# A nanobody against a NUDIX hydrolase, swap by swap

Our target is a NUDIX hydrolase from Actinomycetes. The site is a helical surface together with neighbouring strand residues.

Here is the target: MDPVHAVPAPSVFVTVAQPTDDGRLLVGRMAPSTAAPGRWQLPGGTIEPTQRSGTTLDMDELRRHAAKELAEEVGRDVPAEDPELWMVTRGDKGNVGLHFRTRPCPADTLTEQYTALVCAESAQGRTPELDRIAFIRSNADVAGLGGRIADFLSVLAARHAATGTTGQAYVREAVDVGQARRRP

And here is our starting nanobody: QVQLQESGGGLVQAGGSLRLSCAASEHTSSVYLFGWFRQAPGKEREFVAAIGLYTGNTYYADSVKGRFTISRDNAKRTQYLQMSSLKPEDTAVYYCAAILASPYNTFPGIFEYWGQGTQVTVSS

Modelled complex:
């Protein structure tokens, strides 16, 4: 038990960058029933406080969490060991994003898997956490999505575009999204 | 415009089998899933099975898993629902459906095209 009264820890979240085989990146729009309605982002979710309260996060657990989020939000099943840590961001409110990247997948396959997920959730009386998906190539496409954009998305889109289709470079640098958004 | 035509419905004894067919009237290159739904009298339409155009993956409602098999013949633009071990509670109008998505960055179109339905009646 923490000897200091519950000091708020910074929120930690995981996302999954799912590239297409033609150089695009999967994004999704948060459904009306979620905490961030209408916001475009990568698939992902928050790590529960009890999992990270005073303990070191296991990288294998983080990879598994990333794979789980991709399956739950997009219907894309990947082996738990496939996601690799790609970028770390710190948002304007101090929240930390752990952004993983998976192997490329054709956009039509991803669209089919997402459509099947939506169908299955509807059959169970549920709505999907992402009510739309899209594929972006660069920051120019981010501007065209319309609506609210997660603070990390422009930074990740720029990074994705800069590394091209051969982007296997592993990046461990933390990026302050507040500074990136003040660029020219 | 895609038109879907079901066939193969009818009356069958409990424990029996039927095969439903669904043919598309034209090219279906924008379809991501083909599916079957059913509606029993006084009940909401419910999902039965679907097959993915790009992966071939199949999906089933729990109530039919292990008894029904969906398949597709791409050359004939036809999908099939093989129903086995039929029960009286499988009695319903069965609808074929095509599930589309926009080629642009918009929400995938769910349940855009439907057939007229075919009656399946399972007698005890």

Numbering runs sequentially along each chain, without an antibody scheme. The helical part of the target's site extends from acidic D108 and E112, through Y114 and T115, to the more hydrophobic A116, V118 and C119. Its strands contribute R29, D131 and R132.

Every verdict on binding comes from a predicted score, and the structures too are computed, not measured. Each mutant is made from, and compared with, the best design so far, which I call the template.

## F107R

We begin with F107R, and predicted binding is far weaker. In the template, F107 of CDR3 rests against the target's R132, while the mutant has no reliable placement. An aromatic ring can pair favorably with arginine, but another arginine in that arrangement might repel it or fit poorly. That remains an inference.

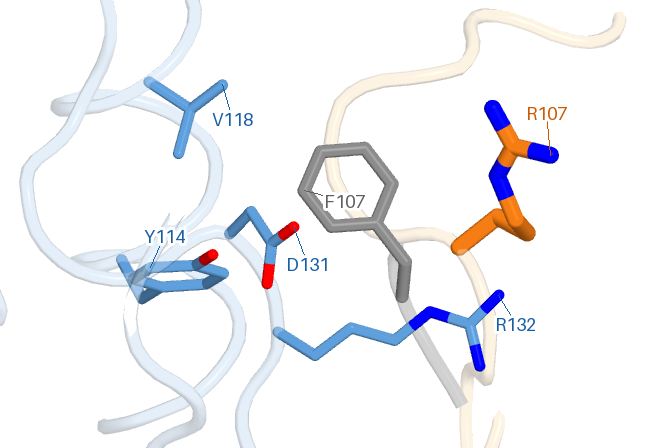
F107R near target Y114, V118, D131 and R132, with the old side chain gray, the new one orange and target residues blue. Each close-up shows one of several predicted models, with close polar atoms joined by dashes; only those that persist from model to model count as bonds in the text.

## T106I

Next door, T106I ranks far lower. The binder's T106 only grazes target I133, yet with isoleucine the model cannot settle on a complex. So light a contact doesn't explain the drop, though the lost hydroxyl may matter to the loop's shape.

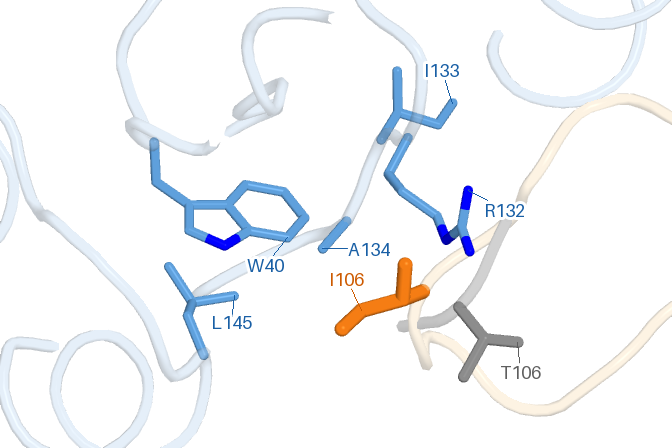
T106I among target residues including R132, I133 and A134.

## L33Y+T106S

The double mutant L33Y+T106S is expected to be a much weaker binder. L33, in CDR1, lies against target T115 and A116, and T106 brushes target I133. No dependable binding mode remains. Tyrosine may be too bulky against the helix, but we cannot divide the blame between the swaps.

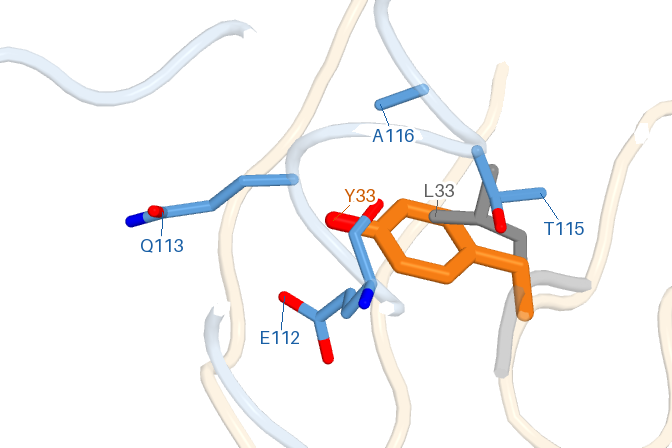
L33Y laid onto the template's pose, beside target E112, Q113, T115 and A116.

## Y32L

Y32L, also in CDR1, is inferior by the score. The tyrosine hydrogen-bonds to target D108 and sits against D108, T111 and E112. Leucine still touches D108 and T111, but gives up the hydrogen bond and the E112 contact.

The binder also shifts. Its L33 trades target A116 for E112 and its F111 picks up T115, while its L53 and Y54 lose their backbone hydrogen bonds to E112. Tyrosine here may therefore help hold CDR2 in register too.

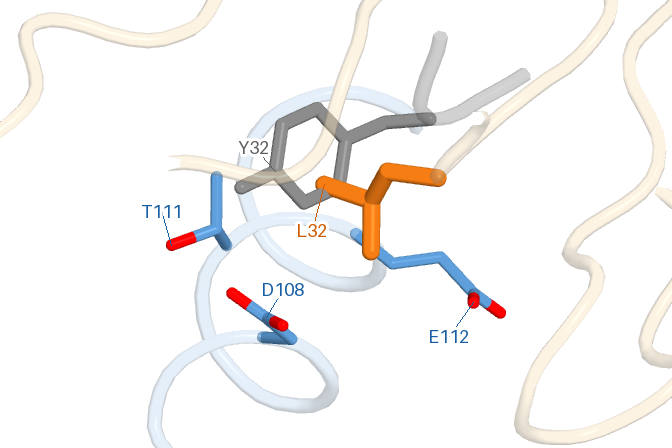
Y32L facing target D108, T111 and E112.

## Y54E

With Y54E in CDR2, predicted binding is much weaker. Y54 lies across target D108 and E112, and its backbone hydrogen-bonds to E112. The mutant finds no trustworthy position, plausibly because glutamate brings negative charge to an already acidic patch.

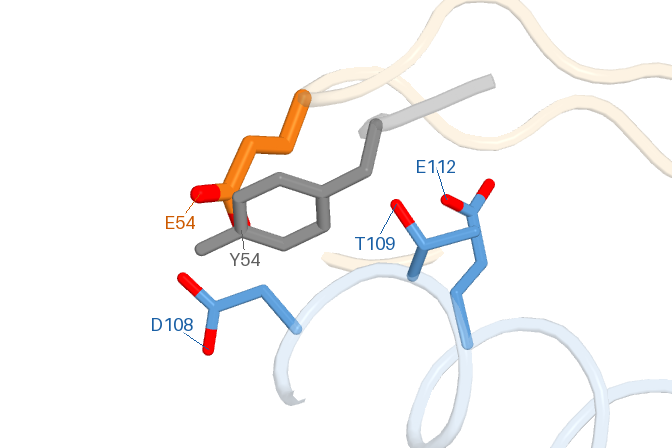
Y54E beside target D108, T109 and E112.

## Y32R

Y32R ranks far below the template. You might expect arginine to suit the target's D108 and E112, but no convincing complex emerges. Opposite charge apparently cannot replace the ring's fit against the helix and the hydrogen bond to D108.

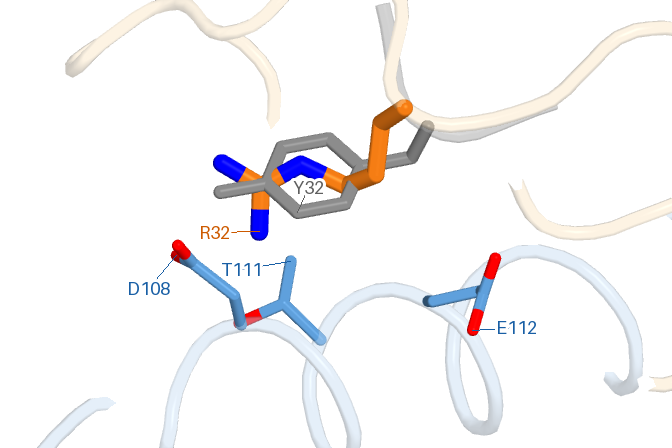
Y32R with target D108, T111 and E112.

## L53R

L53R is expected to be a stronger binder, and it becomes the template. This CDR2 position hydrogen-bonds to target E112 through its backbone both before and after, so the side chain can change without sacrificing that bond. The binder shifts, but no new contact explains the gain. Perhaps positive charge near the acidic patch helps from a distance.

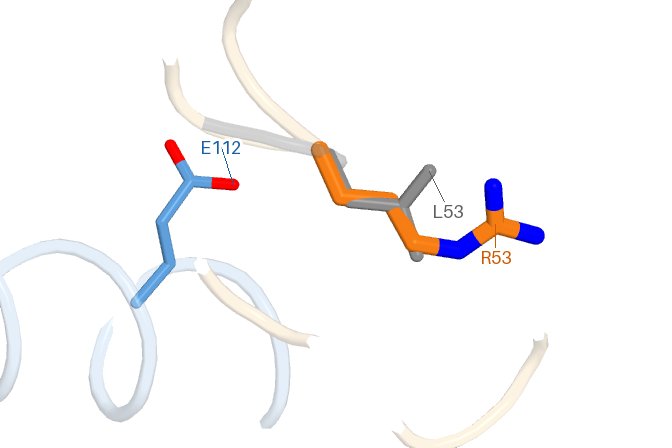
L53R next to target E112.

## Y32D+L33P

Together, Y32D+L33P are predicted to be severely damaging. The original CDR1 residues cover the target helix from D108 to A116, and without them the binder's placement is uncertain. Aspartate could repel the target's acids, and proline could distort the loop. Either or both may be responsible.

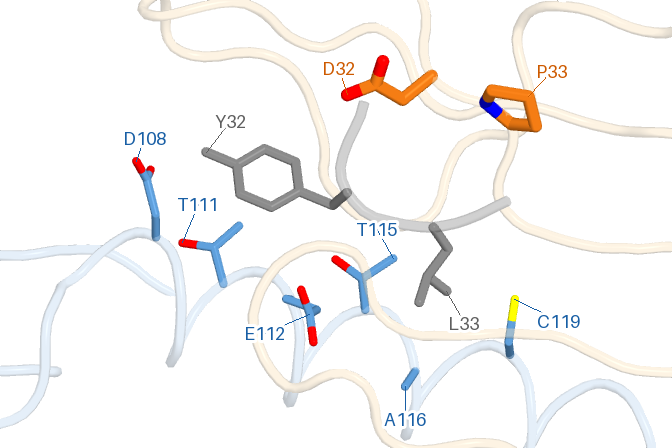
Y32D+L33P laid onto the template's pose, near target D108, E112, T115 and A116.

## L33Y+G52L

L33Y+G52L is far inferior by the score. In the template, L33 meets target T115 and A116, while G52 of CDR2 just reaches E112. Both swaps add bulk, and the mutant has no reliable docking geometry. Crowding is a reasonable guess, though neither swap is isolated.

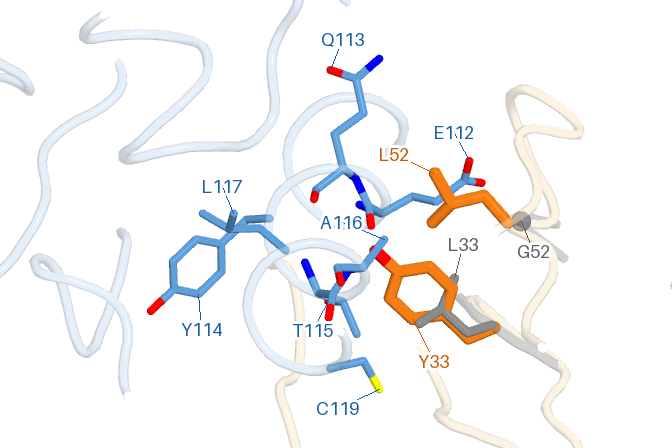
L33Y+G52L overlaid on the template's pose, with target residues including E112, T115 and A116.

## P103F

P103F is predicted to be tolerated, ranking about the same, so the template stays. This CDR3 position exchanges a faint contact with target R132 for a faint one with I133. The added ring seems to find little surface to bury.

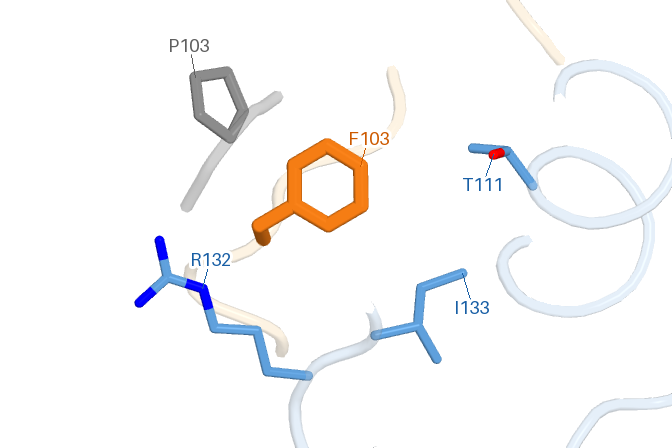
P103F near target T111, R132 and I133, with the old binder laid onto the new pose.

## L33W

Predicted binding is far weaker with L33W. Leucine fits against target T115 and A116, whereas tryptophan leaves the complex unresolved. Because this swap stands alone, we can attribute the loss to position 33. The space there probably cannot take so large a ring.

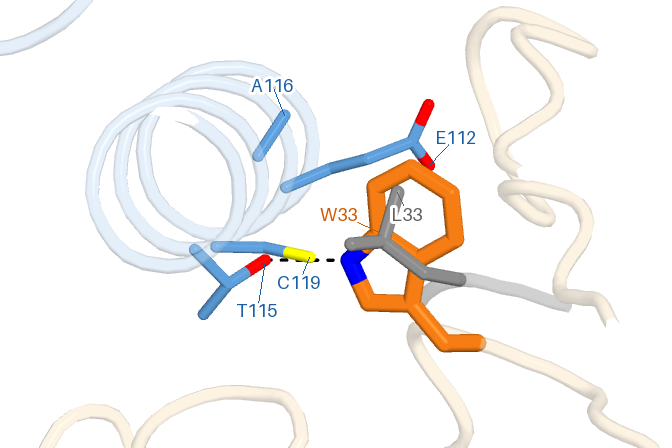
L33W opposite target E112, T115, A116 and C119.

## L33F+P103I

L33F+P103I ranks much lower. The template has L33 against target T115 and A116 and P103 skimming R132, but the mutant cannot be placed with confidence. Since position 103 tolerates phenylalanine and position 33 fares badly with tryptophan, L33F is the likelier cause, although P103I is untested alone.

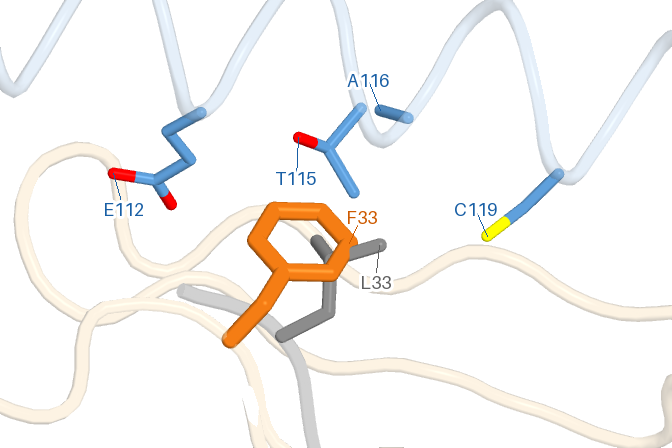
L33F alongside target E112, T115, A116 and C119.

## A101L

A101L, in CDR3, is superior by the score, and we carry it forward with L53R. Alanine only brushes target T111 and T115, while leucine reaches Y114. A longer hydrophobic side chain against that ring plausibly fills spare room.

Other contacts adjust as well. The binder's Y32 gains target T115, its T55 gains T109, and its I110 gains C119. Meanwhile, its Y32 loses the hydrogen bond to D108, and its F111 leaves C119.

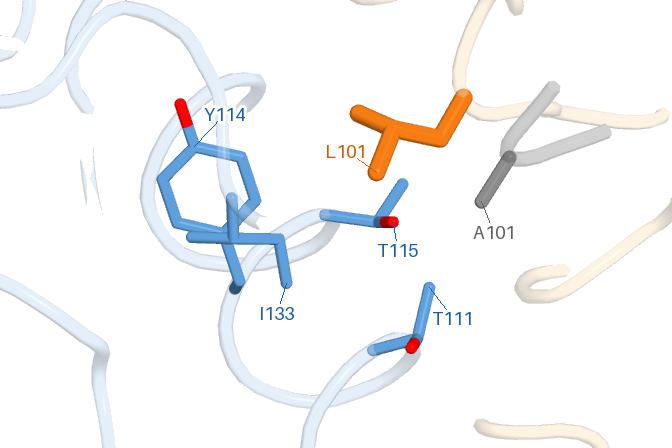
A101L among target T111, Y114, T115 and I133.

## Y32W

Y32W is predicted to be very damaging. In this template, Y32 nestles against target T111, E112 and T115, and with tryptophan no credible arrangement appears. Being aromatic is evidently not enough. Taken with leucine and arginine, this suggests that tyrosine's particular size and shape matter.

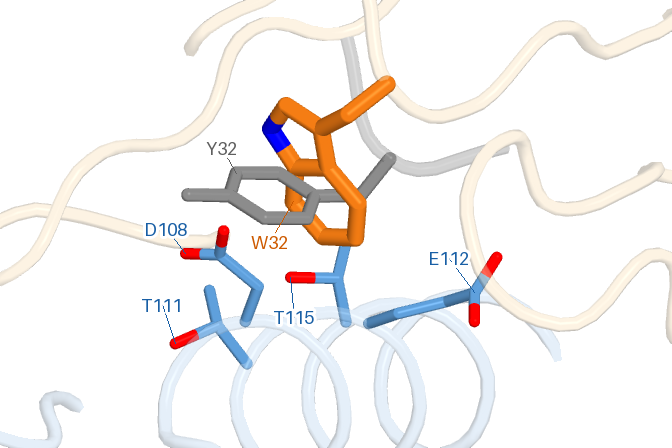
Y32W near target D108, T111, E112 and T115.

## L100G+F107K

L100G+F107K ranks higher, and both CDR3 swaps join the template. Position 100 grazes target T115 before and after. F107 by now has no stable target contact, and K107 only brushes R132.

The new contacts lie elsewhere: the binder's Y32 regains its hydrogen bond to target D108, its T106 backbone hydrogen-bonds to R132, and its P108 settles against R132. The loop may be rearranging, but neither swap can take the credit alone. Recall that F107R removes a ring that is touching R132. Here that ring is already disengaged, which may make a positive replacement less costly.

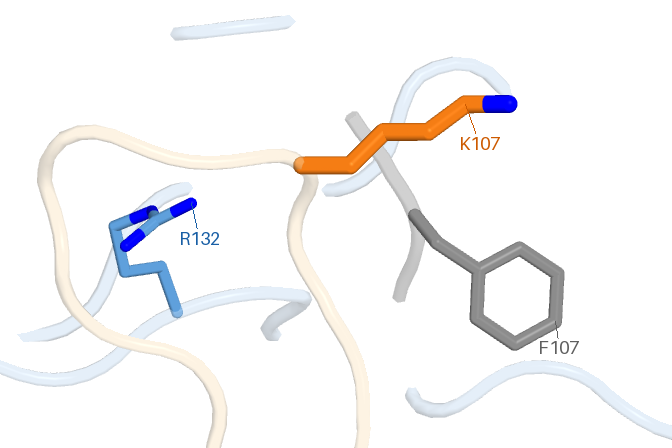
F107K beside target R132.

## What this target wants

The best design carries L53R+L100G+A101L+F107K. It ranks far higher than the start, and its interface is predicted with confidence.

Here is its sequence: QVQLQESGGGLVQAGGSLRLSCAASEHTSSVYLFGWFRQAPGKEREFVAAIGRYTGNTYYADSVKGRFTISRDNAKRTQYLQMSSLKPEDTAVYYCAAIGLSPYNTKPGIFEYWGQGTQVTVSS

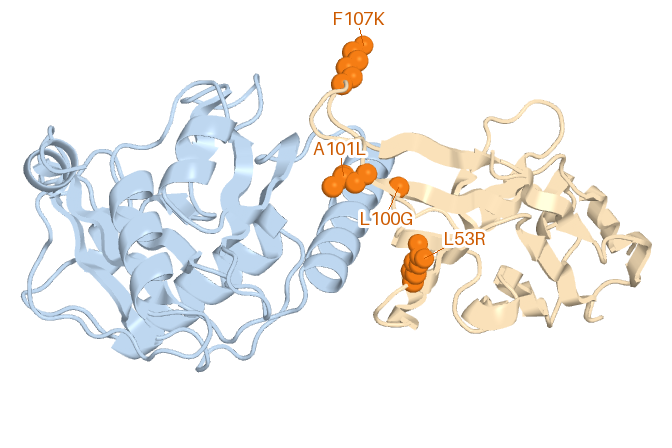
The whole final complex, with the target pale blue, the binder pale orange and side chains that differ from the start as orange spheres.

At the acidic end of the helix, the predictions favor binder tyrosines at 32 and 54, with Y32 hydrogen-bonding to target D108. They also favor a CDR2 backbone that holds target E112 through positions 53 to 55, helped by T55's hydroxyl, with arginine preferred to leucine at 53.

Farther along, they favor moderately sized hydrophobic side chains: binder L33 on target T115 and A116, and binder L101 on Y114. The binder's Y59, I99 and I110 cover A116, V118 and C119, though no swap tests them.

At the strands, the modelled CDR3 holds target R132 through backbone hydrogen bonds from P103, Y104 and T106, with P108 against D131 and R132. Loop shape seems important here, and G100 with K107 is favored as a pair.

Finally, the predictions argue against replacing Y32, putting a large ring at 33, or placing glutamate at 54 or isoleucine at 106. They also disfavor arginine at 107, at least in the starting loop.